Client: The target is protein TonB from Enterobacterales.

Target sequence: MKTLSQILLLLFSIYAENAVANEIHYPERAFKLNQSGYVRVVYDIDENGKVMDARIIESSPKFLFDDSVKEQLYKWKFDKGNPKKDVHLTVKFEK

Starting minibinder: MYFEVNIKFSNGRSVTIYYRDGKYKYYDENGEPFRSKEEAEKVLRNMGEDADIIVKKLPDPDEEEDEQ

Predicted starting complex, target first:
């Protein structure tokens, strides 16, 4: 009763929906190595809904999660027309 | 990889995401599932607020039942 069309549609749906915007994944290497920590970052949102000028204000351990959090944060997207400055984000990674 | 993402916004809204090997489940602050991925994404895109995110490593339930 199941068709190849249904199987292909499911596969395309999974591929098309494999990420949710505006969230932070556990970095794969840190996940595998059972590393924990936190990052505090401040960023701006421009009028096009893009993240700008992300700045690490505190992290522990230093540099362990910093680049991954910033890289992911720059992929975030917000609704256009509502720019903001100095939005605070704290990300804690718990093993 | 199995982990939980709990996103808590300063206005009291929250989104909880369970991630397992490329698959997602999304829940609101009441523990109710979103009707779709698009609804969860819309909430997240609308929330340019201060936030606290906890990303917690979880044992994989399928692997834990078989492999733990």
């Amino acid at each position: 009763m199941k068709t190849l069309s249904q199987i292909l549609l499911l596969l395309f749906s999974i591929y098309a929906e494999n990420a949710v915007a505006n969230e932070i994944h556990y970095p794969e290497r840190a996940f595998k190595l059972n590393q924990s920590g936190y990052v505090r970052v401040v960023y701006d949102i421009d009028e096009n809904g893009k993240v700008m000028d992300a700045r690490i204000i505190e992290s522990s351990p230093k540099f362990l999660f910093d680049d991954s959090v910033k890289e992911q944060l720059y992929k975030w997207k917000f609704d256009k027309g509502n720019p903001k400055k100095d939005v605070h984000l704290t990300v804690k990674f718990e093993k | 990889m199995y982990f939980e993402v709990n996103i808590k916004f300063s206005n009291g809204r929250s989104v909880t995401i369970y991630y397992r090997d490329g698959k997602y489940k999304y829940y609101d602050e009441n523990g109710e599932p979103f009707r779709s991925k698009e609804e969860a994404e819309k909430v997240l895109r609308n929330m340019g607020e201060d936030a606290d995110i906890i990303v917690k490593k979880l044992p994989d339930p399928d692997e834990e039942e078989d492999e733990q």

Consultant: The structures and binding outcomes here are all predictions, with no experimental measurements behind them.

Client: How does the R45K candidate stack up against the starting binder?

Consultant: Roughly level in predicted binding, so it is not kept. The binder's helix residue Arg45 makes a backbone hydrogen bond with target Asp79. Lysine loses it, but a new bond from binder Glu41 to target Ala21 may compensate.

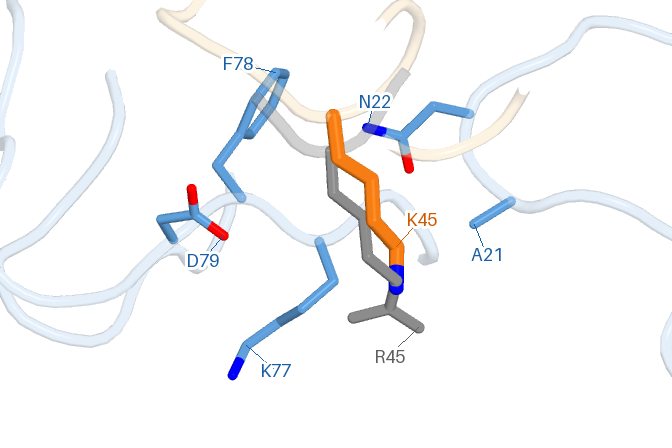
R45K near target Lys77, Phe78 and Asp79, with the old side chain gray, the new one orange and target residues blue. The close-ups each come from a single predicted structure, whose polar contacts are dashed; the text counts only contacts that most of the models share.

Client: What would you expect from K57F?

Consultant: Expect weaker binding, likely. Lys57, on the binder's fourth strand, lies against target Tyr26, Phe31 and Lys95 and hydrogen-bonds to Asn34 and the Phe31 backbone. Phenylalanine keeps the aromatic contacts but loses Lys95 and those bonds, suggesting that lysine's polar tip matters.

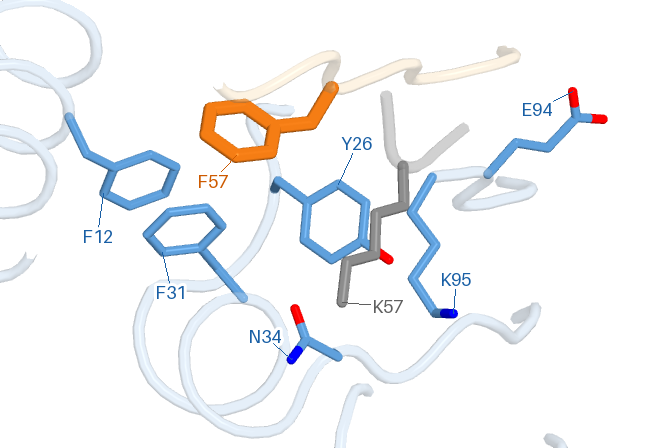
K57F with target Tyr26, Phe31, Asn34 and Lys95.

Client: Tell me what M47Y does to affinity.

Consultant: It leaves predicted affinity about unchanged. This binder loop position only grazes the target, at Phe78 before and Lys84 afterward, so the ring apparently finds little to grip.

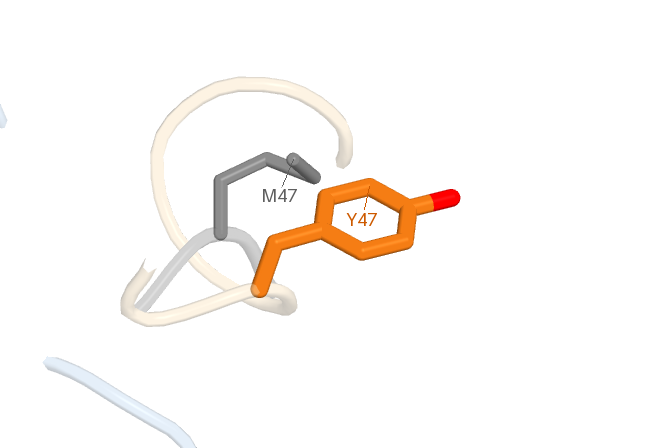
M47Y, with no target residue close enough to draw.

Client: Assess whether V5Y+Y26W+K37M damages binding.

Consultant: It does; predicted binding suffers. Tyr5, on the binder's first strand, meets target Glu23 and Ile24 more fully than valine, while Trp26 and Met37 retain target Val20 and Glu17 respectively. However, binder Phe3 loses target His25 and Tyr26. Added bulk may disturb that patch, though no edit is isolated.

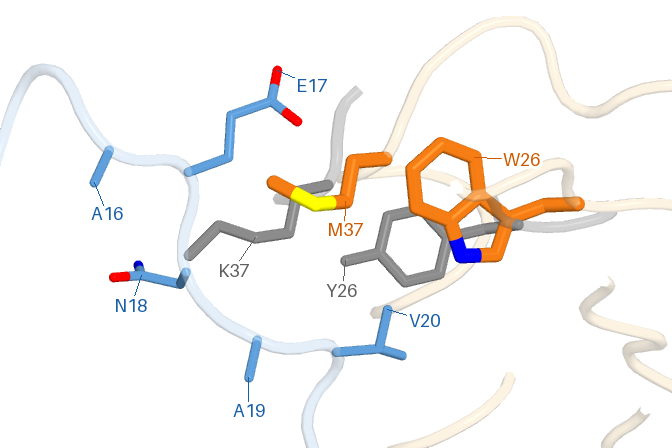
Y26W and K37M near target Glu17 and Val20.

Client: How does D50T compare with the best design so far?

Consultant: Roughly level, by prediction. Threonine gives up the hydrogen bond from binder loop residue Asp50 to the backbone of target His88, so that bond seems dispensable.

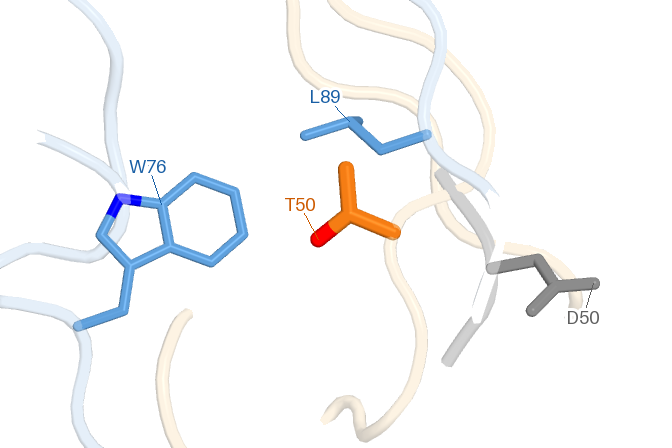
D50T near target Trp76 and Leu89, with the old binder overlaid on the new pose.

Client: What should I expect from K37T?

Consultant: Expect roughly unchanged binding. Lys37, on the binder's helix, rests against target Glu17. The shorter threonine has no lasting contact, suggesting that this one contributes little.

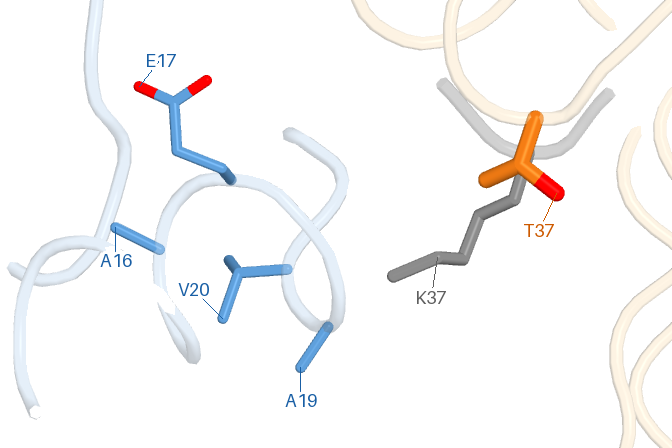
K37T near target Glu17, Ala19 and Val20.

Client: What does V55Y do to affinity?

Consultant: It lowers predicted affinity. Val55, on the binder's fourth strand, nestles among target Ile24, Tyr26 and Phe93. Tyrosine keeps these and reaches His25, but binder Phe3 loses target His25 and Tyr26. The larger ring may crowd its neighbor out.

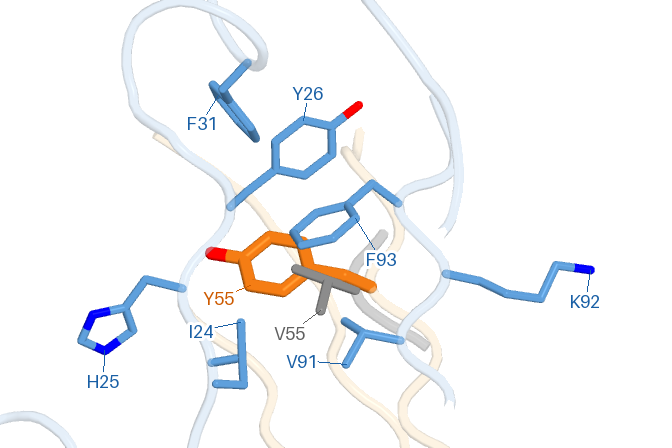
V55Y among target Ile24, His25, Tyr26 and Phe93.

Client: Does K37R+D50P+D52P damage binding?

Consultant: It does; predicted binding suffers badly. No reliable bound arrangement emerges, so the new contacts are unknown. Proline lacks a backbone amide hydrogen, and at binder position 52 it might disrupt the strand that pairs with the target, but blame cannot be assigned to one edit.

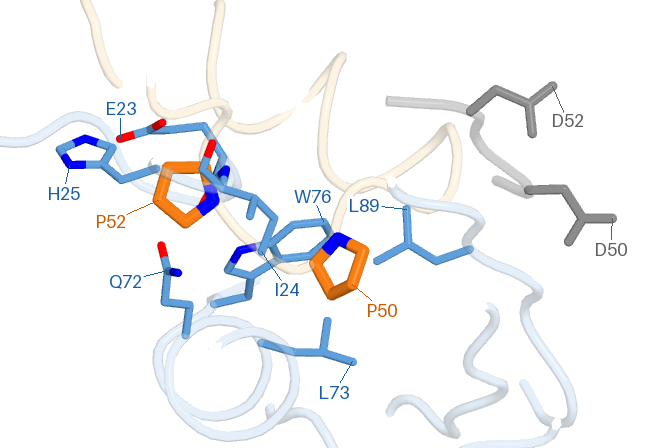
D50P and D52P overlaid on the earlier pose, near target Trp76 and Leu89.

Client: How does F3S+L44I+N46A stack up?

Consultant: Behind the best design so far in predicted binding. Phe3, on the binder's first strand, contacts target His25, Tyr26 and Phe31, all of which serine abandons. In the binder's helix, Ile44 gains target Val20 but loses the hydrogen bond to Asn22, and Ala46 loses the one to target Asp79. Lost aromatic packing plausibly contributes.

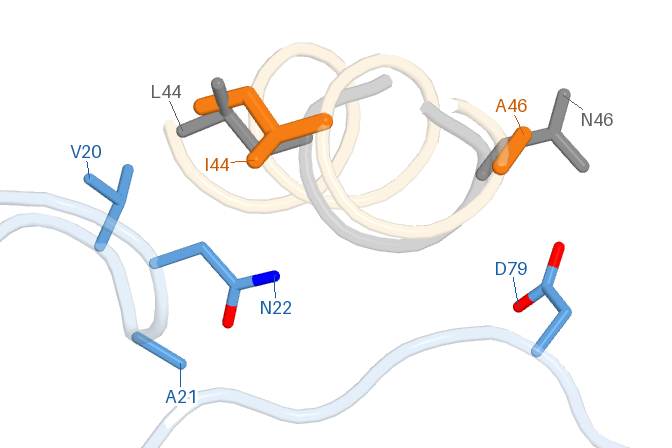
L44I and N46A with target Val20, Asn22 and Asp79.

Client: What would you expect from K57P?

Consultant: Expect weaker binding, probably. Proline still touches target Tyr26 and Phe31 but loses lysine's hydrogen bonds, including the backbone pairing with target Glu94. As with phenylalanine, nonpolar contact alone seems insufficient.

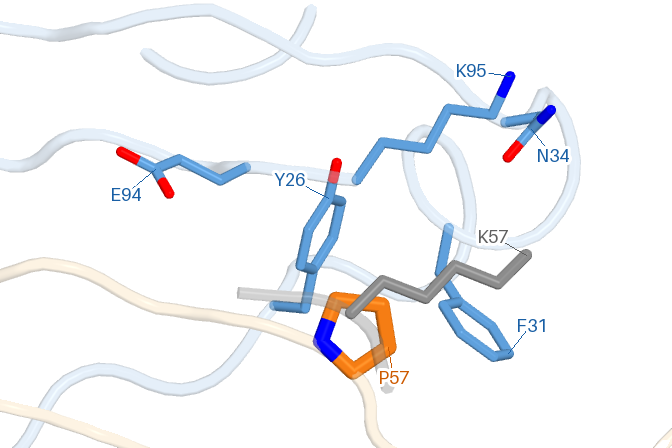
K57P with target Tyr26, Phe31, Asn34 and Glu94.

Client: Tell me what M1L+N46K+A51T does to affinity.

Consultant: It leaves computed affinity about the same. Binder Leu1 preserves methionine's contacts with target Glu28 and Phe31, and Lys46 drops the hydrogen bond to target Asp79. Binder Thr51 keeps its strand pairing and adds target Leu89. Gains and losses may cancel.

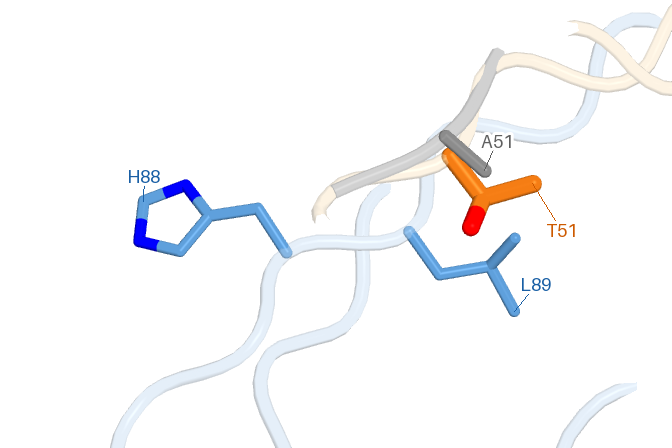
A51T beside target His88 and Leu89.

Client: Assess whether E49D damages binding.

Consultant: It doesn't; predicted binding is stable. The shorter acid preserves this binder loop's salt bridge with target Lys84, although binder Gly48 loses its hydrogen bond to that lysine.

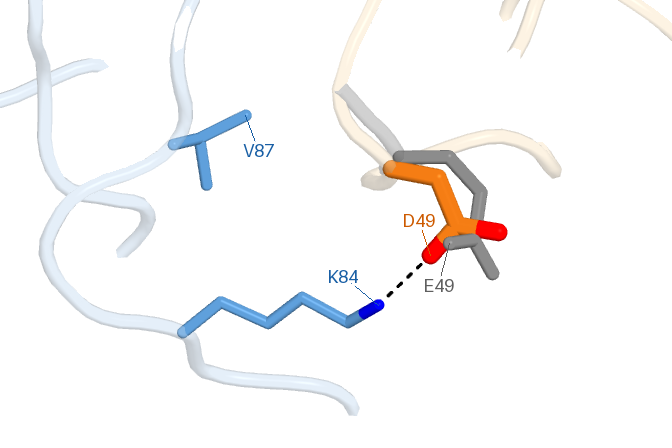
E49D near target Lys84 and Val87.

Client: Where does V55I+K56R+K57R stand?

Consultant: Behind the best design so far, by prediction. On the binder's fourth strand, Ile55 keeps valine's contacts and Arg56 adds a salt bridge to target Glu94, but Arg57 loses target Tyr26 and Lys95. Binder Phe3 also loses target His25 and Tyr26, so the larger side chains may together unsettle this patch.

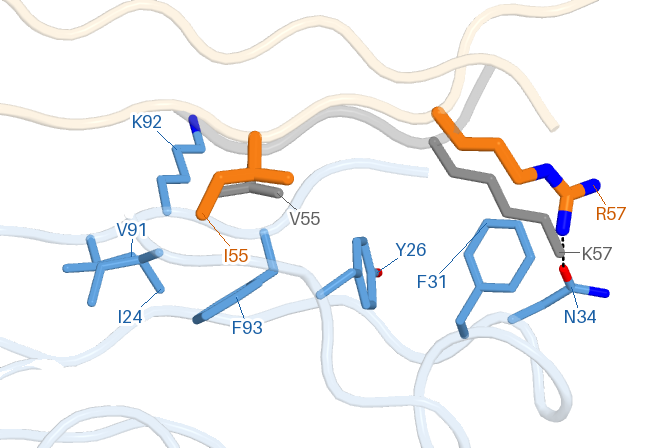
V55I and K57R with target Ile24, Tyr26, Phe31 and Asn34.

Client: What would you expect from F3L?

Consultant: Expect roughly unchanged binding. Leucine loses target His25 but holds Tyr26 and Phe31, so a sizable nonpolar side chain seems enough. The starting binder remains the best design so far.

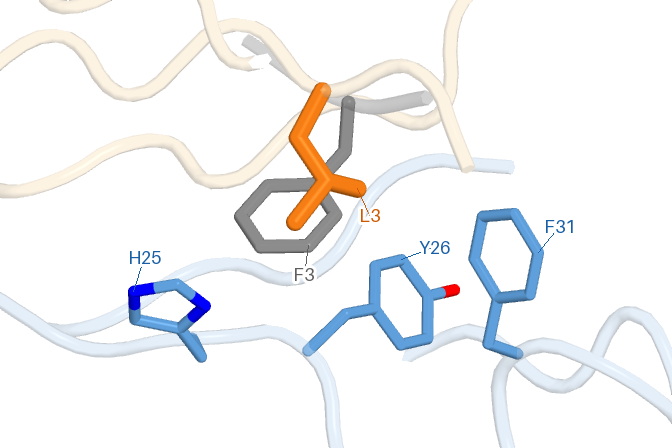
F3L with target His25, Tyr26 and Phe31.

Client: What does N46S do to affinity?

Consultant: It raises predicted affinity, and this candidate becomes the best design so far. Asn46, in the binder's helix, hydrogen-bonds to target Asp79, whereas serine hardly reaches it. The contacts do not explain the gain.

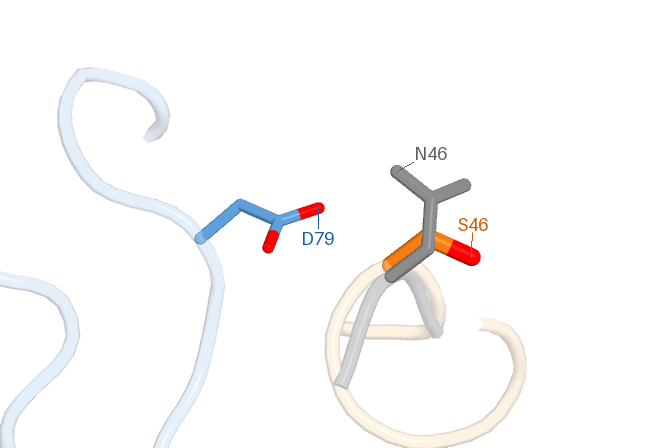
N46S beside target Asp79.

Client: Assess whether adding K37R+E41V+K56R damages binding.

Consultant: It doesn't; predicted binding improves, and these edits carry forward with N46S. Binder Lys37 and Glu41 both lean on target Val20 beforehand. Afterward Arg37 only skims that region, Val41 retains target Ala21, and Arg56 stays against target Glu94. Binder Tyr26 gains a hydrogen bond to target Glu23, while binder Tyr24 loses one to target His25. Valine may suit its nonpolar partner, but the credit belongs to the set.

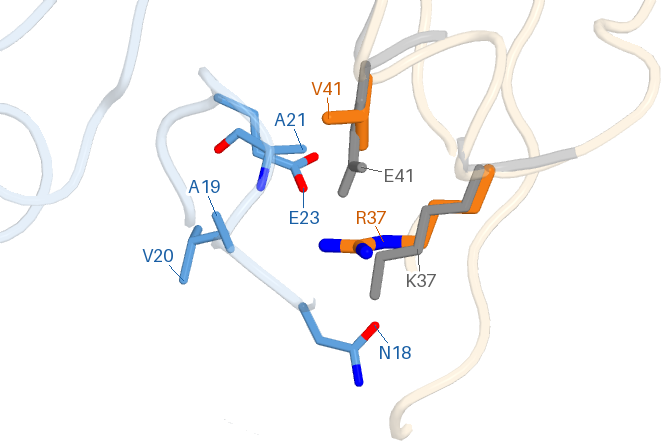
K37R and E41V near target Ala19, Val20, Ala21 and Glu23.

Client: How does F3Y+D50P+I54T stack up against that design?

Consultant: Behind it in predicted binding. Binder Tyr3 and Thr54 keep their predecessors' contacts, while Pro50 trades target His88 for Trp76 and Phe78. Binder Tyr19 and Tyr24 lose target His25, and the new bond to target Glu23 disappears, perhaps because the binder sits differently.

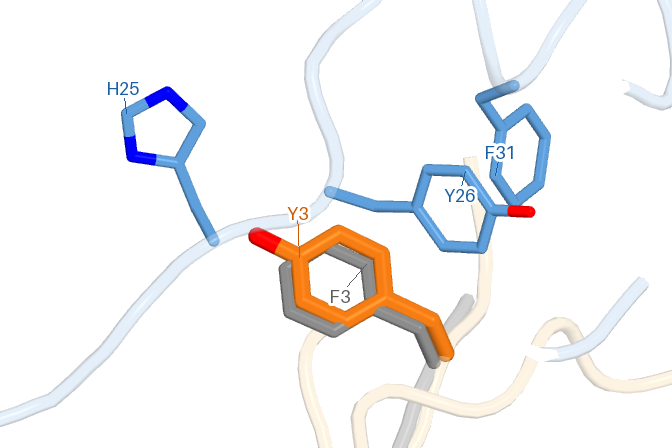
F3Y with target His25, Tyr26 and Phe31.

Client: What would you expect from F3H+I17H+V55M?

Consultant: Expect much weaker binding. Of phenylalanine's contacts, binder His3 retains only a brush with target Phe31. His17, on the binder's second strand, adds a hydrogen bond to target Glu23, and Met55 extends to target His25. A more polar position 3 beside a longer position 55 may spoil the packing.

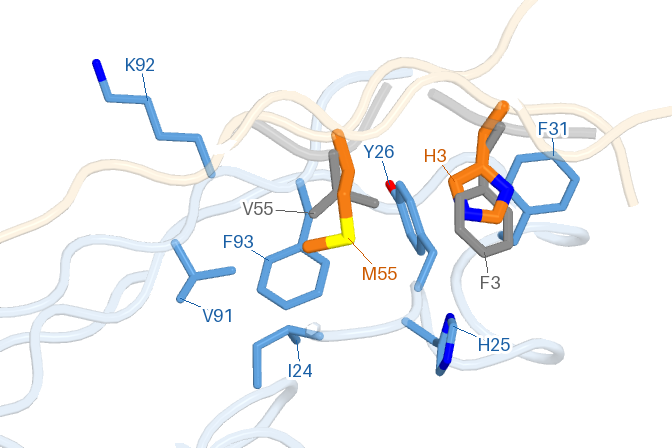
F3H and V55M with target His25, Tyr26, Phe31 and Phe93.

Client: Tell me what Y24N+L44I+I54T does to affinity.

Consultant: It lowers predicted affinity sharply. Asn24, on the binder's third strand, loses tyrosine's contact with target His25. Binder Ile44 again forfeits the backbone hydrogen bond to target Asn22, while Thr54 still meets target Glu94. Either loss could matter, and neither is isolated.

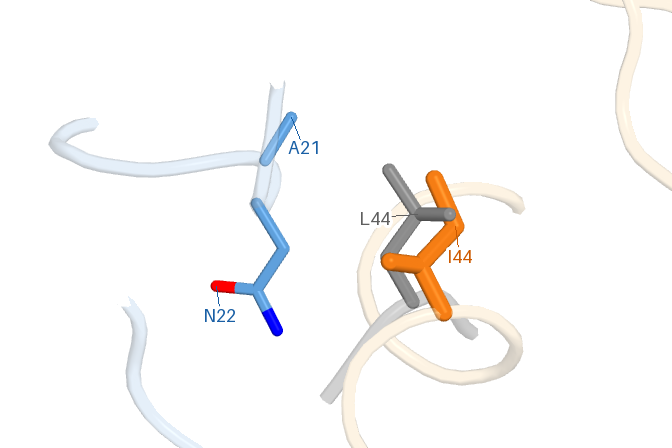
L44I beside target Ala21 and Asn22.

Client: Which design is best overall?

Consultant: The one carrying K37R+E41V+N46S+K56R, which is predicted to bind far better than the start, with a confidently modelled interface.

Final sequence: MYFEVNIKFSNGRSVTIYYRDGKYKYYDENGEPFRSREEAVKVLRSMGEDADIIVRKLPDPDEEEDEQ

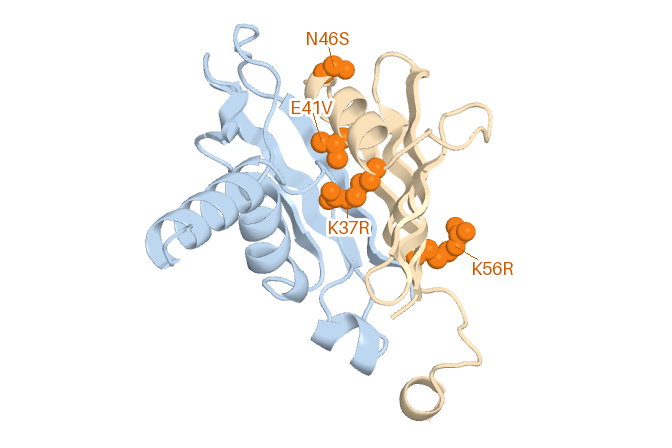
The final complex, with the target pale blue, the binder pale orange and the changed side chains as orange spheres.

Client: What does this target want from a binder?

Consultant: The predictions favor a binder strand, Ala51 to Lys57, pairing with the backbone of target His88 to Glu94. Along it, nonpolar Ile53 meets target Trp76, Leu89 and Val91, compact Val55 fits beside target Tyr26, and Lys57 supplies both packing and hydrogen bonds. Phenylalanine or leucine at binder position 3 covers target Tyr26 and Phe31.

They also favor serine at binder position 46, and Arg37, Val41 and Arg56 as a group. Either acid at position 49 pairs with target Lys84. Binder Tyr24 and Leu44 look worth keeping, though that evidence comes from combined edits. Avoid proline in the pairing strand, extra bulk at 55, replacing Lys57, and probably small or polar side chains at 3.